# Nanobody substitutions at the interface with a Microvirga response regulator

## The starting design

The target was a response regulator from Microvirga, possibly a single domain of the protein, and the binder was a 120-residue nanobody (VHH). All structures and effects on binding described here were predicted computationally, not measured.

Target sequence: MSAPCCMIVEDQALIGMSLEAFLEDAGFSIAGPFPSCADALAWLEHNTPEVAVLDVSLRDGTALPIAHALKERNTPFAVYTGLPFTTSLPDELQDVP

Starting binder sequence: EVQLVESGGGLVQAGGSLRLSCAASGFTFGIIMGTWYRQAPGKEREWVAAIANTGSTLYADSVKGRFTISRDNSKNTVYLQMNSLKPEDTAVYYCNVLLFLSPGYMGSYWGQGTQVTVSS

The two are predicted to dock like this:
Amino acid sequence: MSAPCCMIVEDQALIGMSLEAFLEDAGFSIAGPFPSCADALAWLEHNTPEVAVLDVSLRDGTALPIAHALKERNTPFAVYTGLPFTTSLPDELQDVP
Amino acid sequence: EVQLVESGGGLVQAGGSLRLSCAASGFTFGIIMGTWYRQAPGKEREWVAAIANTGSTLYADSVKGRFTISRDNSKNTVYLQMNSLKPEDTAVYYCNVLLFLSPGYMGSYWGQGTQVTVSS
């Protein structure tokens, strides 16, 4: 059995470390955590994860370019927010394969 | 407090079907990702399927086309529909959920496992 690779995008270091630990315990290998859209996109130029977990609470909406890139590759991803929880997702996130 | 209730396991003949459930309750604001794993005696834990809160899914090759993972957000529950079961699917099946507990706080929780036995 090979561990599926999970990409993490999170700009808060302690949250990213916690995600890494939880997902490693769940049997994933980890790419990241990447603290910025630029770092994540750079990694995606040469790599493709099996799944990703994205923080969509970034101040400038930088997670959306990453979600778009993952959709183009048909790579599944999950989203979360560090801000007050909302019940809706951006339109680009609702059509994930 | 967070609780997971797994159900749906049992004994079934080859070719049969079972539906596993993993219901999360407590102070959850939502399931970020649900994952099913299985472990047969003397073997390493094998991931089976995952479902993200975006609705997207991922399956291991060994179950693709036979198993379907799904979720019901109103019940905070993840399901695994297992069809065309084979004796090699015999294992303890474990649910893992990555939960959004509050802004900036998440938790990963495992169920206690449910036995699935497929007789030939």

Residues are numbered sequentially along each chain, without an antibody numbering scheme. The binder's CDR2 lay along the target strand from Phe77 to Tyr80, with binder Asn53 and Thr54 hydrogen-bonded to the backbone of target Val79 and Phe77, respectively. In CDR1, Phe29, Ile32 and Met33 met target Phe85, Tyr80 and Phe28. CDR3 reached from the target's helical Leu19 and Phe22 to its loop at Thr81 and Gly82. Framework residues Tyr37 and Trp110 covered the helix end at target Asp25 and Ala26.

Each mutant was made from, and compared with, the best design up to that point, called the parent. Substitutions always refer to the binder.

## CDR2 and the target strand

Thr54Met/Leu58Ser/Met106Val was predicted to lower affinity. In the parent, Thr54 bonded to the target strand, Leu58 rested against target Glu50, and Met106 in CDR3 touched target Leu19 and Tyr80. The mutant could not be placed reliably on the target. Losing a hydroxyl and shortening two hydrophobic side chains may each have contributed.

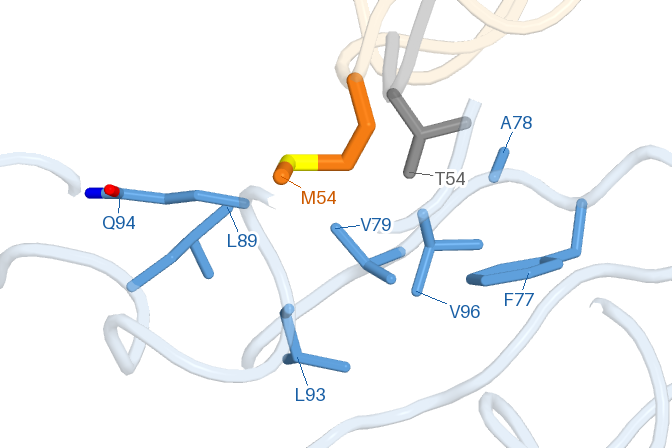
Thr54Met near target Phe77, Ala78, Val79 and Val96, with the old side chain in gray, the new one in orange and target residues in blue. Each close-up shows one of several predicted models, with close polar atoms joined by dashes; only those that persist from model to model count as bonds in the text.

With Ala52Leu, the modelled interaction gained strength over the parent. Alanine had reached only target Ala78, whereas leucine also contacted Val51, Pro76 and Phe77, suggesting that it filled spare room on a nonpolar patch. Elsewhere, binder Phe29 gained target Thr87 and Met33 gained target Leu23, while Ile32 and Met106 lost target Tyr80. This mutant became the parent.

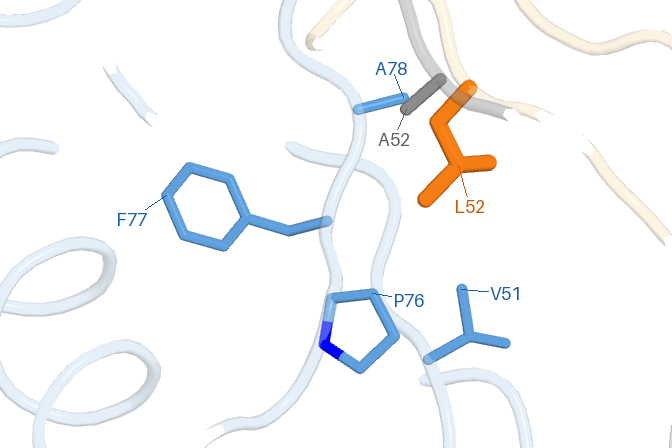
Ala52Leu with target Val51, Pro76, Phe77 and Ala78.

The complex bearing Leu52Tyr/Ser56Thr/Ser108Gly was predicted to be far looser than the parent's, and its geometry was uncertain. Tyrosine may have been too bulky for the patch that leucine occupied. However, the serines touching target Pro76 (Ser56) and Phe22 (Ser108, in CDR3) changed too, so the cause was not isolated.

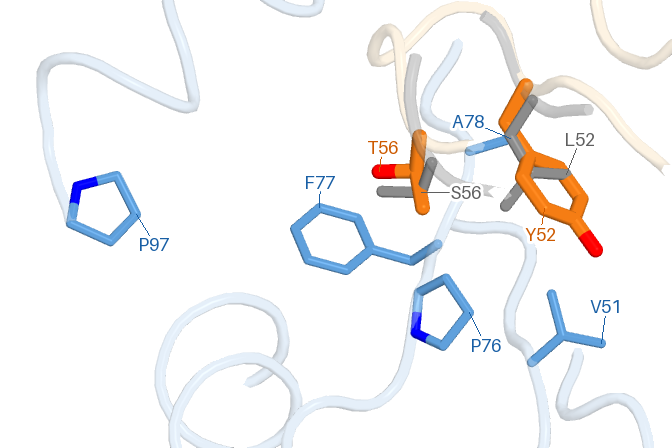
Leu52Tyr and Ser56Thr with target Val51, Pro76, Phe77, Ala78 and Pro97.

Asn53Ser/Ser56Arg brought predicted binding down. Serine preserved the hydrogen bond to the backbone of target Val79. Arginine kept the contact with target Pro76 and added hydrogen bonds to Asn74 and the Pro97 backbone. Binder Thr54 lost target Ala78, but other contacts formed with target Tyr80 and Thr81. The contacts did not explain the decline, although exposed hydrogen bonds often add little because they compete with water.

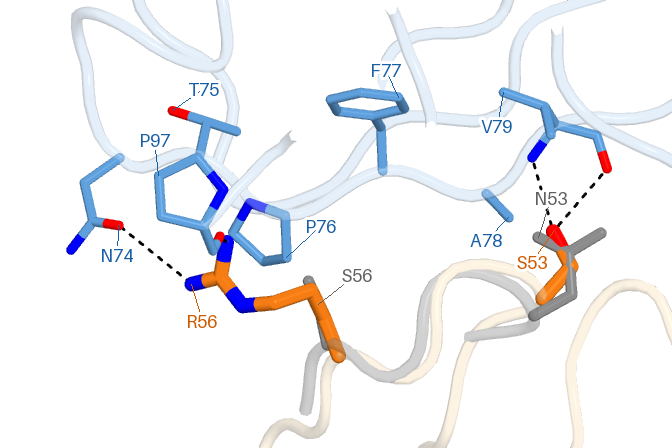
Ser56Arg and Asn53Ser with target Asn74, Pro76, Val79 and Pro97.

The computed effect of Ser56Tyr/Leu58Gln/Pro103Ser on binding was a large reduction. The original residues had contacted target Pro76, Val51 and Pro84, respectively, and no dependable model of the new complex emerged. Added bulk at 56, a polar amide beside the target valine and a more flexible CDR3 were all possible causes.

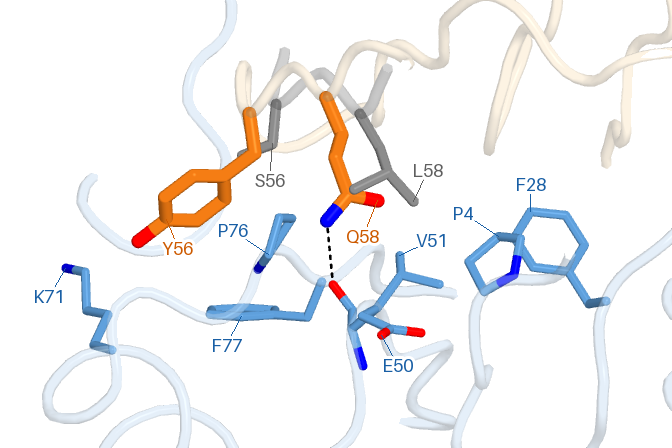
Leu58Gln and Ser56Tyr with target Glu50, Val51, Pro76 and Phe77.

## CDR1 and the contacts flanking it

Following Ile32Phe, the modelled complex was about equally stable. Isoleucine had only grazed target Ala78, while the larger ring lay against Val53, Ala78 and Tyr80. Binder Phe29 shifted from target Thr87 to Phe85, and Ser108 gained a hydrogen bond to target Asp25. The site evidently had room for an aromatic ring, but the extra contacts brought no clear benefit and the parent was retained.

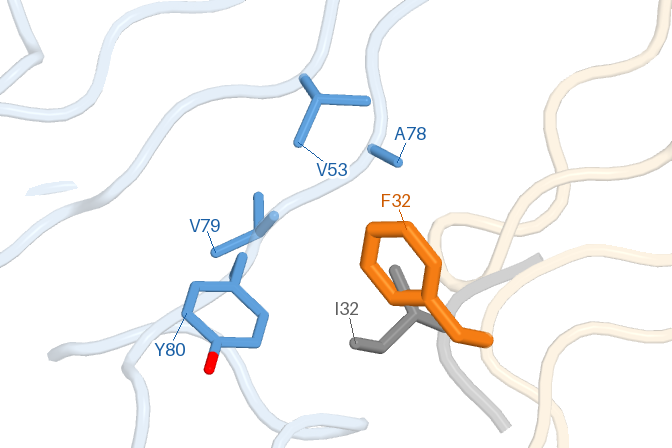
Ile32Phe with target Val53, Ala78, Val79 and Tyr80.

Ser108Ile, in CDR3, was classed as affinity-lowering in the prediction. Both side chains touched target Phe22, so the larger one found no new partner. Binder Met106 regained target Tyr80, but Phe29, Met33 and Thr54 lost target Thr87, Leu23 and Ala78, respectively. The branched side chain may have nudged the binder out of its earlier fit.

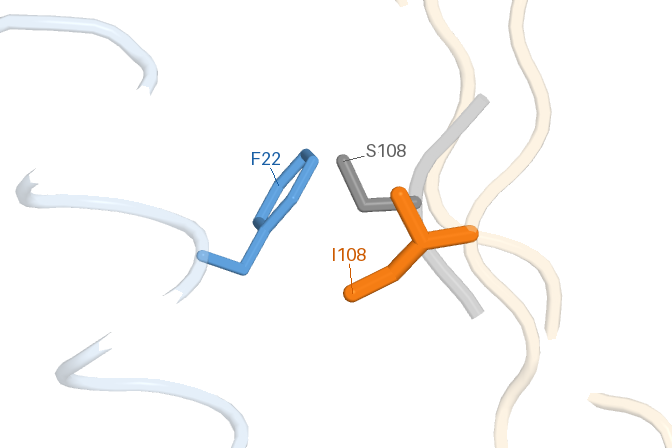
Ser108Ile beside target Phe22.

With Phe29Gly/Ile32Arg, the predicted interaction lost much of its strength, and the binder's position was unresolved. Glycine removed the ring that had met target Thr87. Arginine introduced a charge near target Ala78, in nonpolar surroundings that had accommodated isoleucine and phenylalanine. Either change could have been responsible.

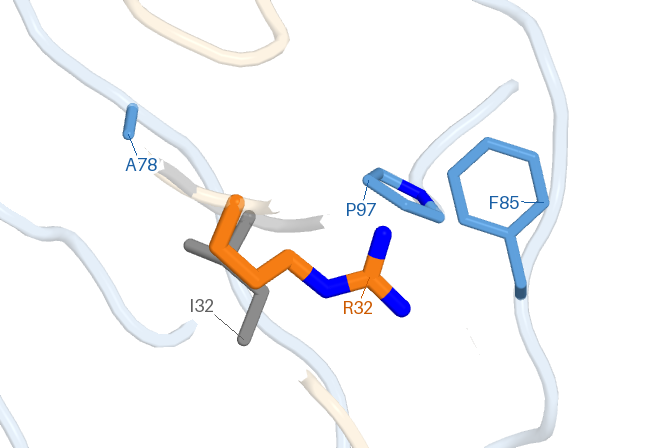
Ile32Arg with target Ala78, Phe85 and Pro97.

## CDR2 positions 52 and 54

The complex bearing Leu52Tyr/Ser108Thr was expected to be far looser than the parent's, and it gave no trustworthy structure. Tyr52 had now appeared in two large losses, consistent with crowding against target Val51 and Pro76 through Ala78. Both mutants also replaced Ser108 beside target Phe22, however, and that position had been sensitive on its own.

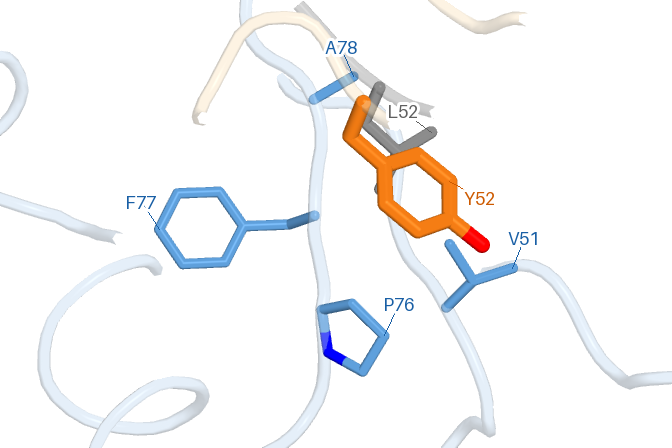
Leu52Tyr with target Val51, Pro76, Phe77 and Ala78.

Thr54Ile took computed binding down relative to the parent. Isoleucine touched target Phe77, but the hydrogen bond to that residue's backbone and the contact with Ala78 were gone. At target Tyr80, binder Met106 replaced Phe100 as a contact. Since threonine and isoleucine are both beta-branched, the result suggested that the hydroxyl mattered beside the strand's polar backbone.

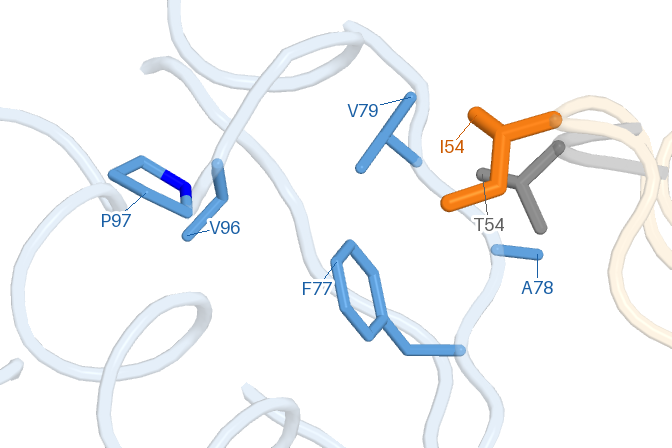
Thr54Ile with target Phe77, Ala78, Val79 and Val96.

The predicted effect of Leu52Phe/Thr54Ile/Gly104Leu was a large reduction in binding, with no well-defined complex. The mutant combined the unfavorable Ile54 with another ring at 52 and a side chain at CDR3 position 104, where glycine had just brushed target Ile15. The loss exceeded that of Thr54Ile alone, pointing to a further cost from one or both of the other substitutions.

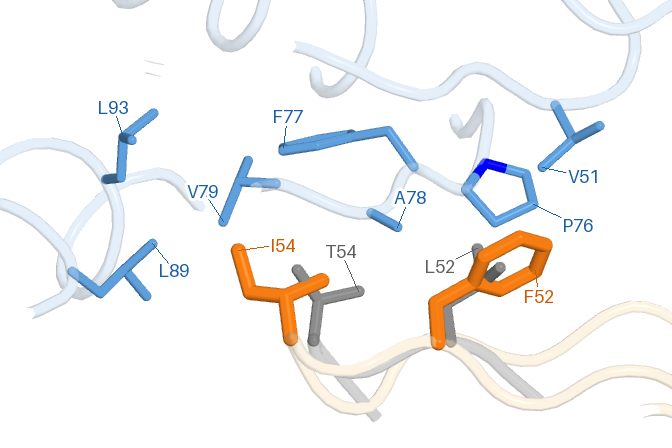
Leu52Phe and Thr54Ile with target Val51, Pro76, Phe77, Ala78 and Val79.

## CDR3 between the target helix and loop

Following Pro103Ile/Ser108Asp, the modelled complex was much less stable, and its arrangement could not be established. Pro103 had rested on target Pro84, and Ser108 on target Phe22. Aspartate would have placed a negative charge by that aromatic ring and near target Asp25, while isoleucine may have reshaped CDR3. Their effects were not separated.

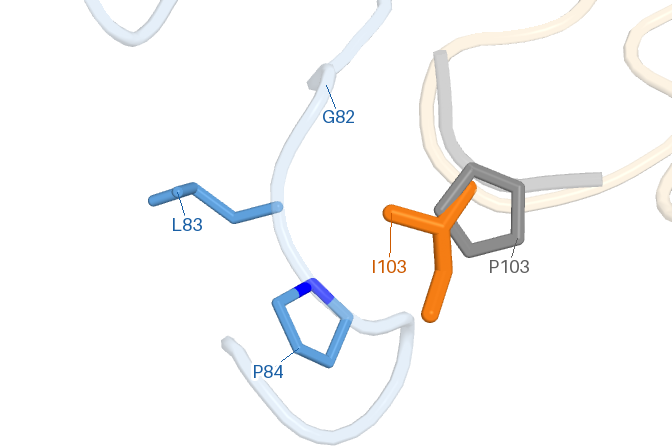
Pro103Ile with target Gly82, Leu83 and Pro84.

Pro103Asn was predicted to roughly preserve affinity. Asparagine gave up the contact with target Pro84 and found no consistent replacement, while small gains and losses occurred elsewhere. Proline therefore seemed dispensable, which hinted that the earlier losses involving position 103 owed more to the accompanying substitutions. The parent was kept.

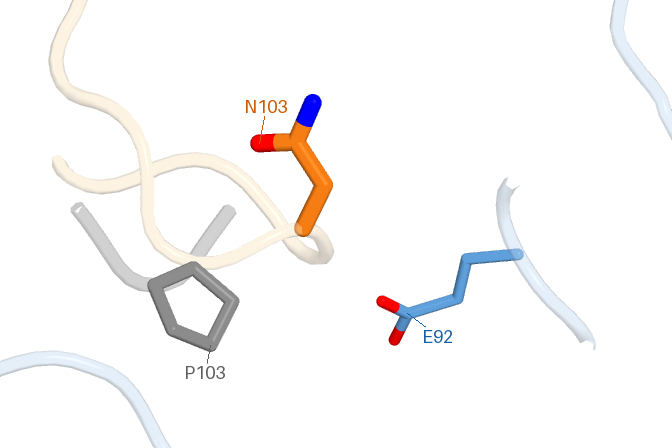
Pro103Asn near target Glu92, with the parent binder superimposed on the new pose.

With Leu98Gly/Gly104Ile, the computed interaction weakened greatly, and no reliable binding mode was found. Glycine removed the side chain that had covered target Leu19 and Phe22, probably leaving a gap on the hydrophobic helix face. Isoleucine at 104, near target Ile15, may also have restricted a turn that depended on glycine's flexibility.

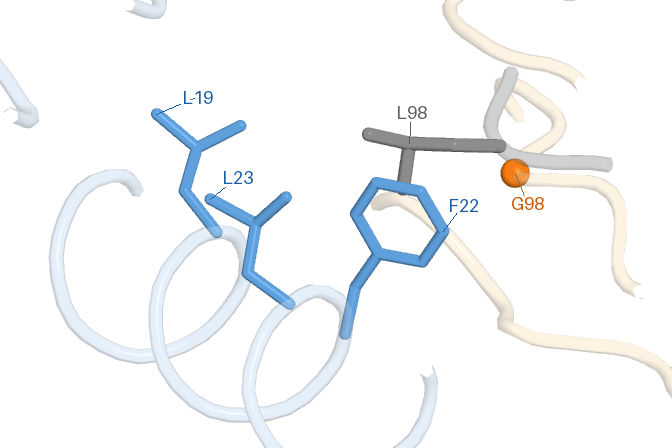
Leu98Gly with target Leu19, Phe22 and Leu23.

The complex bearing Asn96Gly/Leu99Ala was predicted to be far tighter than the parent's. Position 96 merely traded a marginal contact with target Ala26 for one with Phe22, and position 99 had no persistent target contact in either form. Elsewhere, binder Ile32 gained target Tyr80, Thr35 gained Phe22 and Tyr37 gained Asp25. Binder Tyr37 lost its hydrogen bond to the target Ala26 backbone, Phe29 lost Thr87 and Met33 lost Phe28. The benefit appeared indirect, perhaps because smaller side chains let the binder settle against the helix. Both substitutions were carried forward.

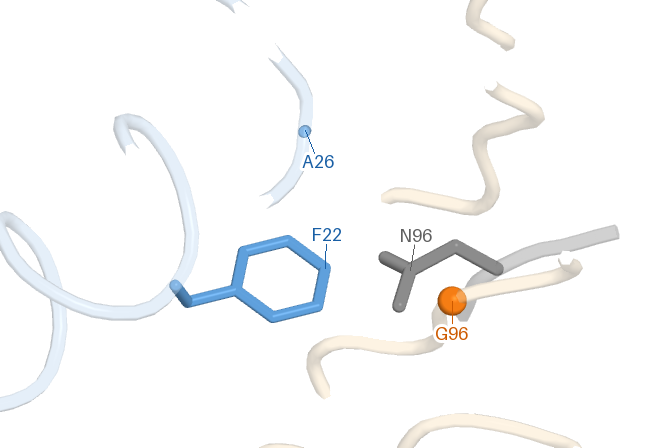
Asn96Gly with target Phe22 and Ala26.

Ser56Gly/Leu98Phe/Phe100Leu moved predicted binding up. Phe98 kept target Leu19 and Phe22 and also reached Tyr80, while position 100 switched from target Tyr80 to Thr87. Position 56 remained at the fringe of target Pro76. Binder Gly104 formed a backbone-to-backbone hydrogen bond with target Leu83, Met33 regained target Phe28, and Met106 lost target Leu19. A ring bridging helix and strand was a plausible source of the gain, though it was not tested alone. This mutant became the parent.

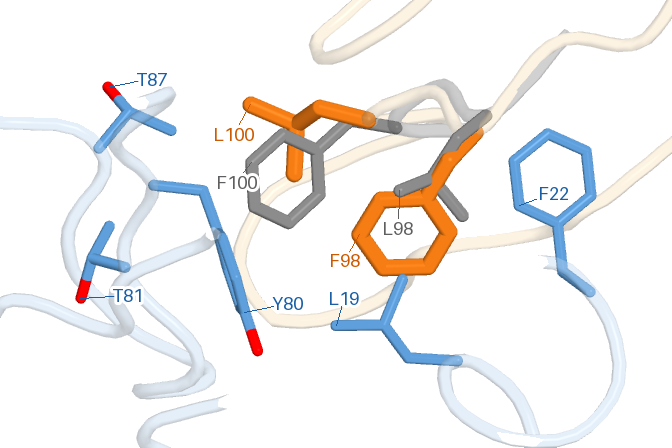
Leu98Phe and Phe100Leu with target Leu19, Phe22, Tyr80, Thr81 and Thr87.

The modelled effect of Gly34Ala/Gly96Asn/Phe98Leu on binding was a reduction. Position 34, in CDR1, made no lasting target contact with either residue. Leu98 no longer reached target Tyr80, and Asn96 again skimmed target Ala26. Binder Thr35 lost target Phe22, and Tyr37 and Arg45 lost target Asp25, although Tyr37 gained Gly27 and Thr54 gained Ala78 and Val79. The result supported Gly96 and Phe98 without distinguishing their effects from that of Gly34Ala, and the parent stood.

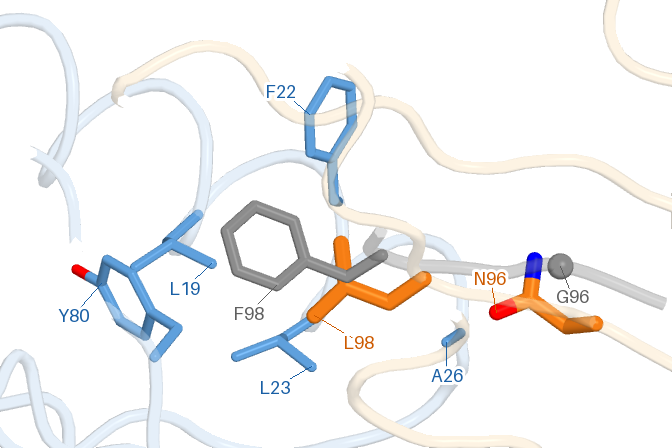
Phe98Leu and Gly96Asn with target Leu19, Phe22, Leu23, Ala26 and Tyr80.

## The resulting interface

The best design carried Ala52Leu/Ser56Gly/Asn96Gly/Leu98Phe/Leu99Ala/Phe100Leu. It was predicted to bind far better than the starting design, and its interface was modelled with confidence.

Final binder sequence: EVQLVESGGGLVQAGGSLRLSCAASGFTFGIIMGTWYRQAPGKEREWVAAILNTGGTLYADSVKGRFTISRDNSKNTVYLQMNSLKPEDTAVYYCGVFALLSPGYMGSYWGQGTQVTVSS

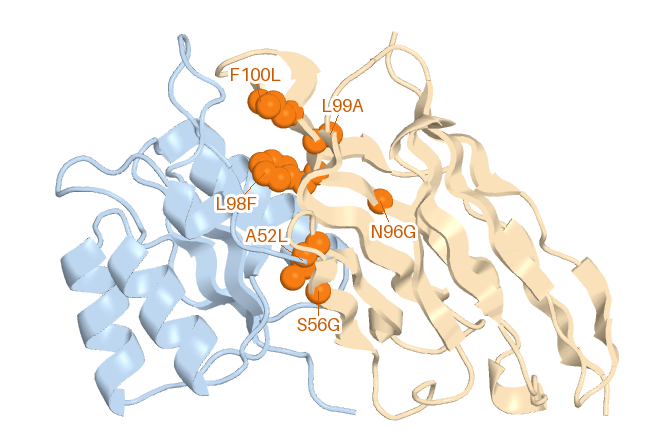
The whole final complex, with the target in pale blue, the binder in pale orange and side chains that differ from the start as orange spheres.

Along the target strand, the predictions favored a medium aliphatic residue at binder position 52, with leucine covering target Val51 and Pro76 through Ala78. They also favored retaining the hydrogen bonds from binder Asn53 and Thr54 to the strand's backbone. Binder Ile32, Met33 and Leu58 supplied the surrounding hydrophobic contacts.

On the target helix, the predictions favored a large hydrophobic residue at binder position 98, with phenylalanine spanning target Leu19, Phe22 and Tyr80. Small residues at binder 96 and 99 were favored as a pair, as was serine at 108. Binder Gly104 bonded to the target loop, and framework Tyr37, Arg45 and Trp110 enclosed target Asp25, with Arg45 forming a salt bridge.

The clearest changes to avoid were isoleucine at binder 54 or 108, each of which lowered predicted binding on its own. Aromatic residues at 52, bulk at 56 or 104, charge at 32 or 108, and glycine at 29 or 98 were disfavored only in combinations. Additional contacts did not by themselves ensure a predicted gain, and the largest improvement came from making two side chains smaller.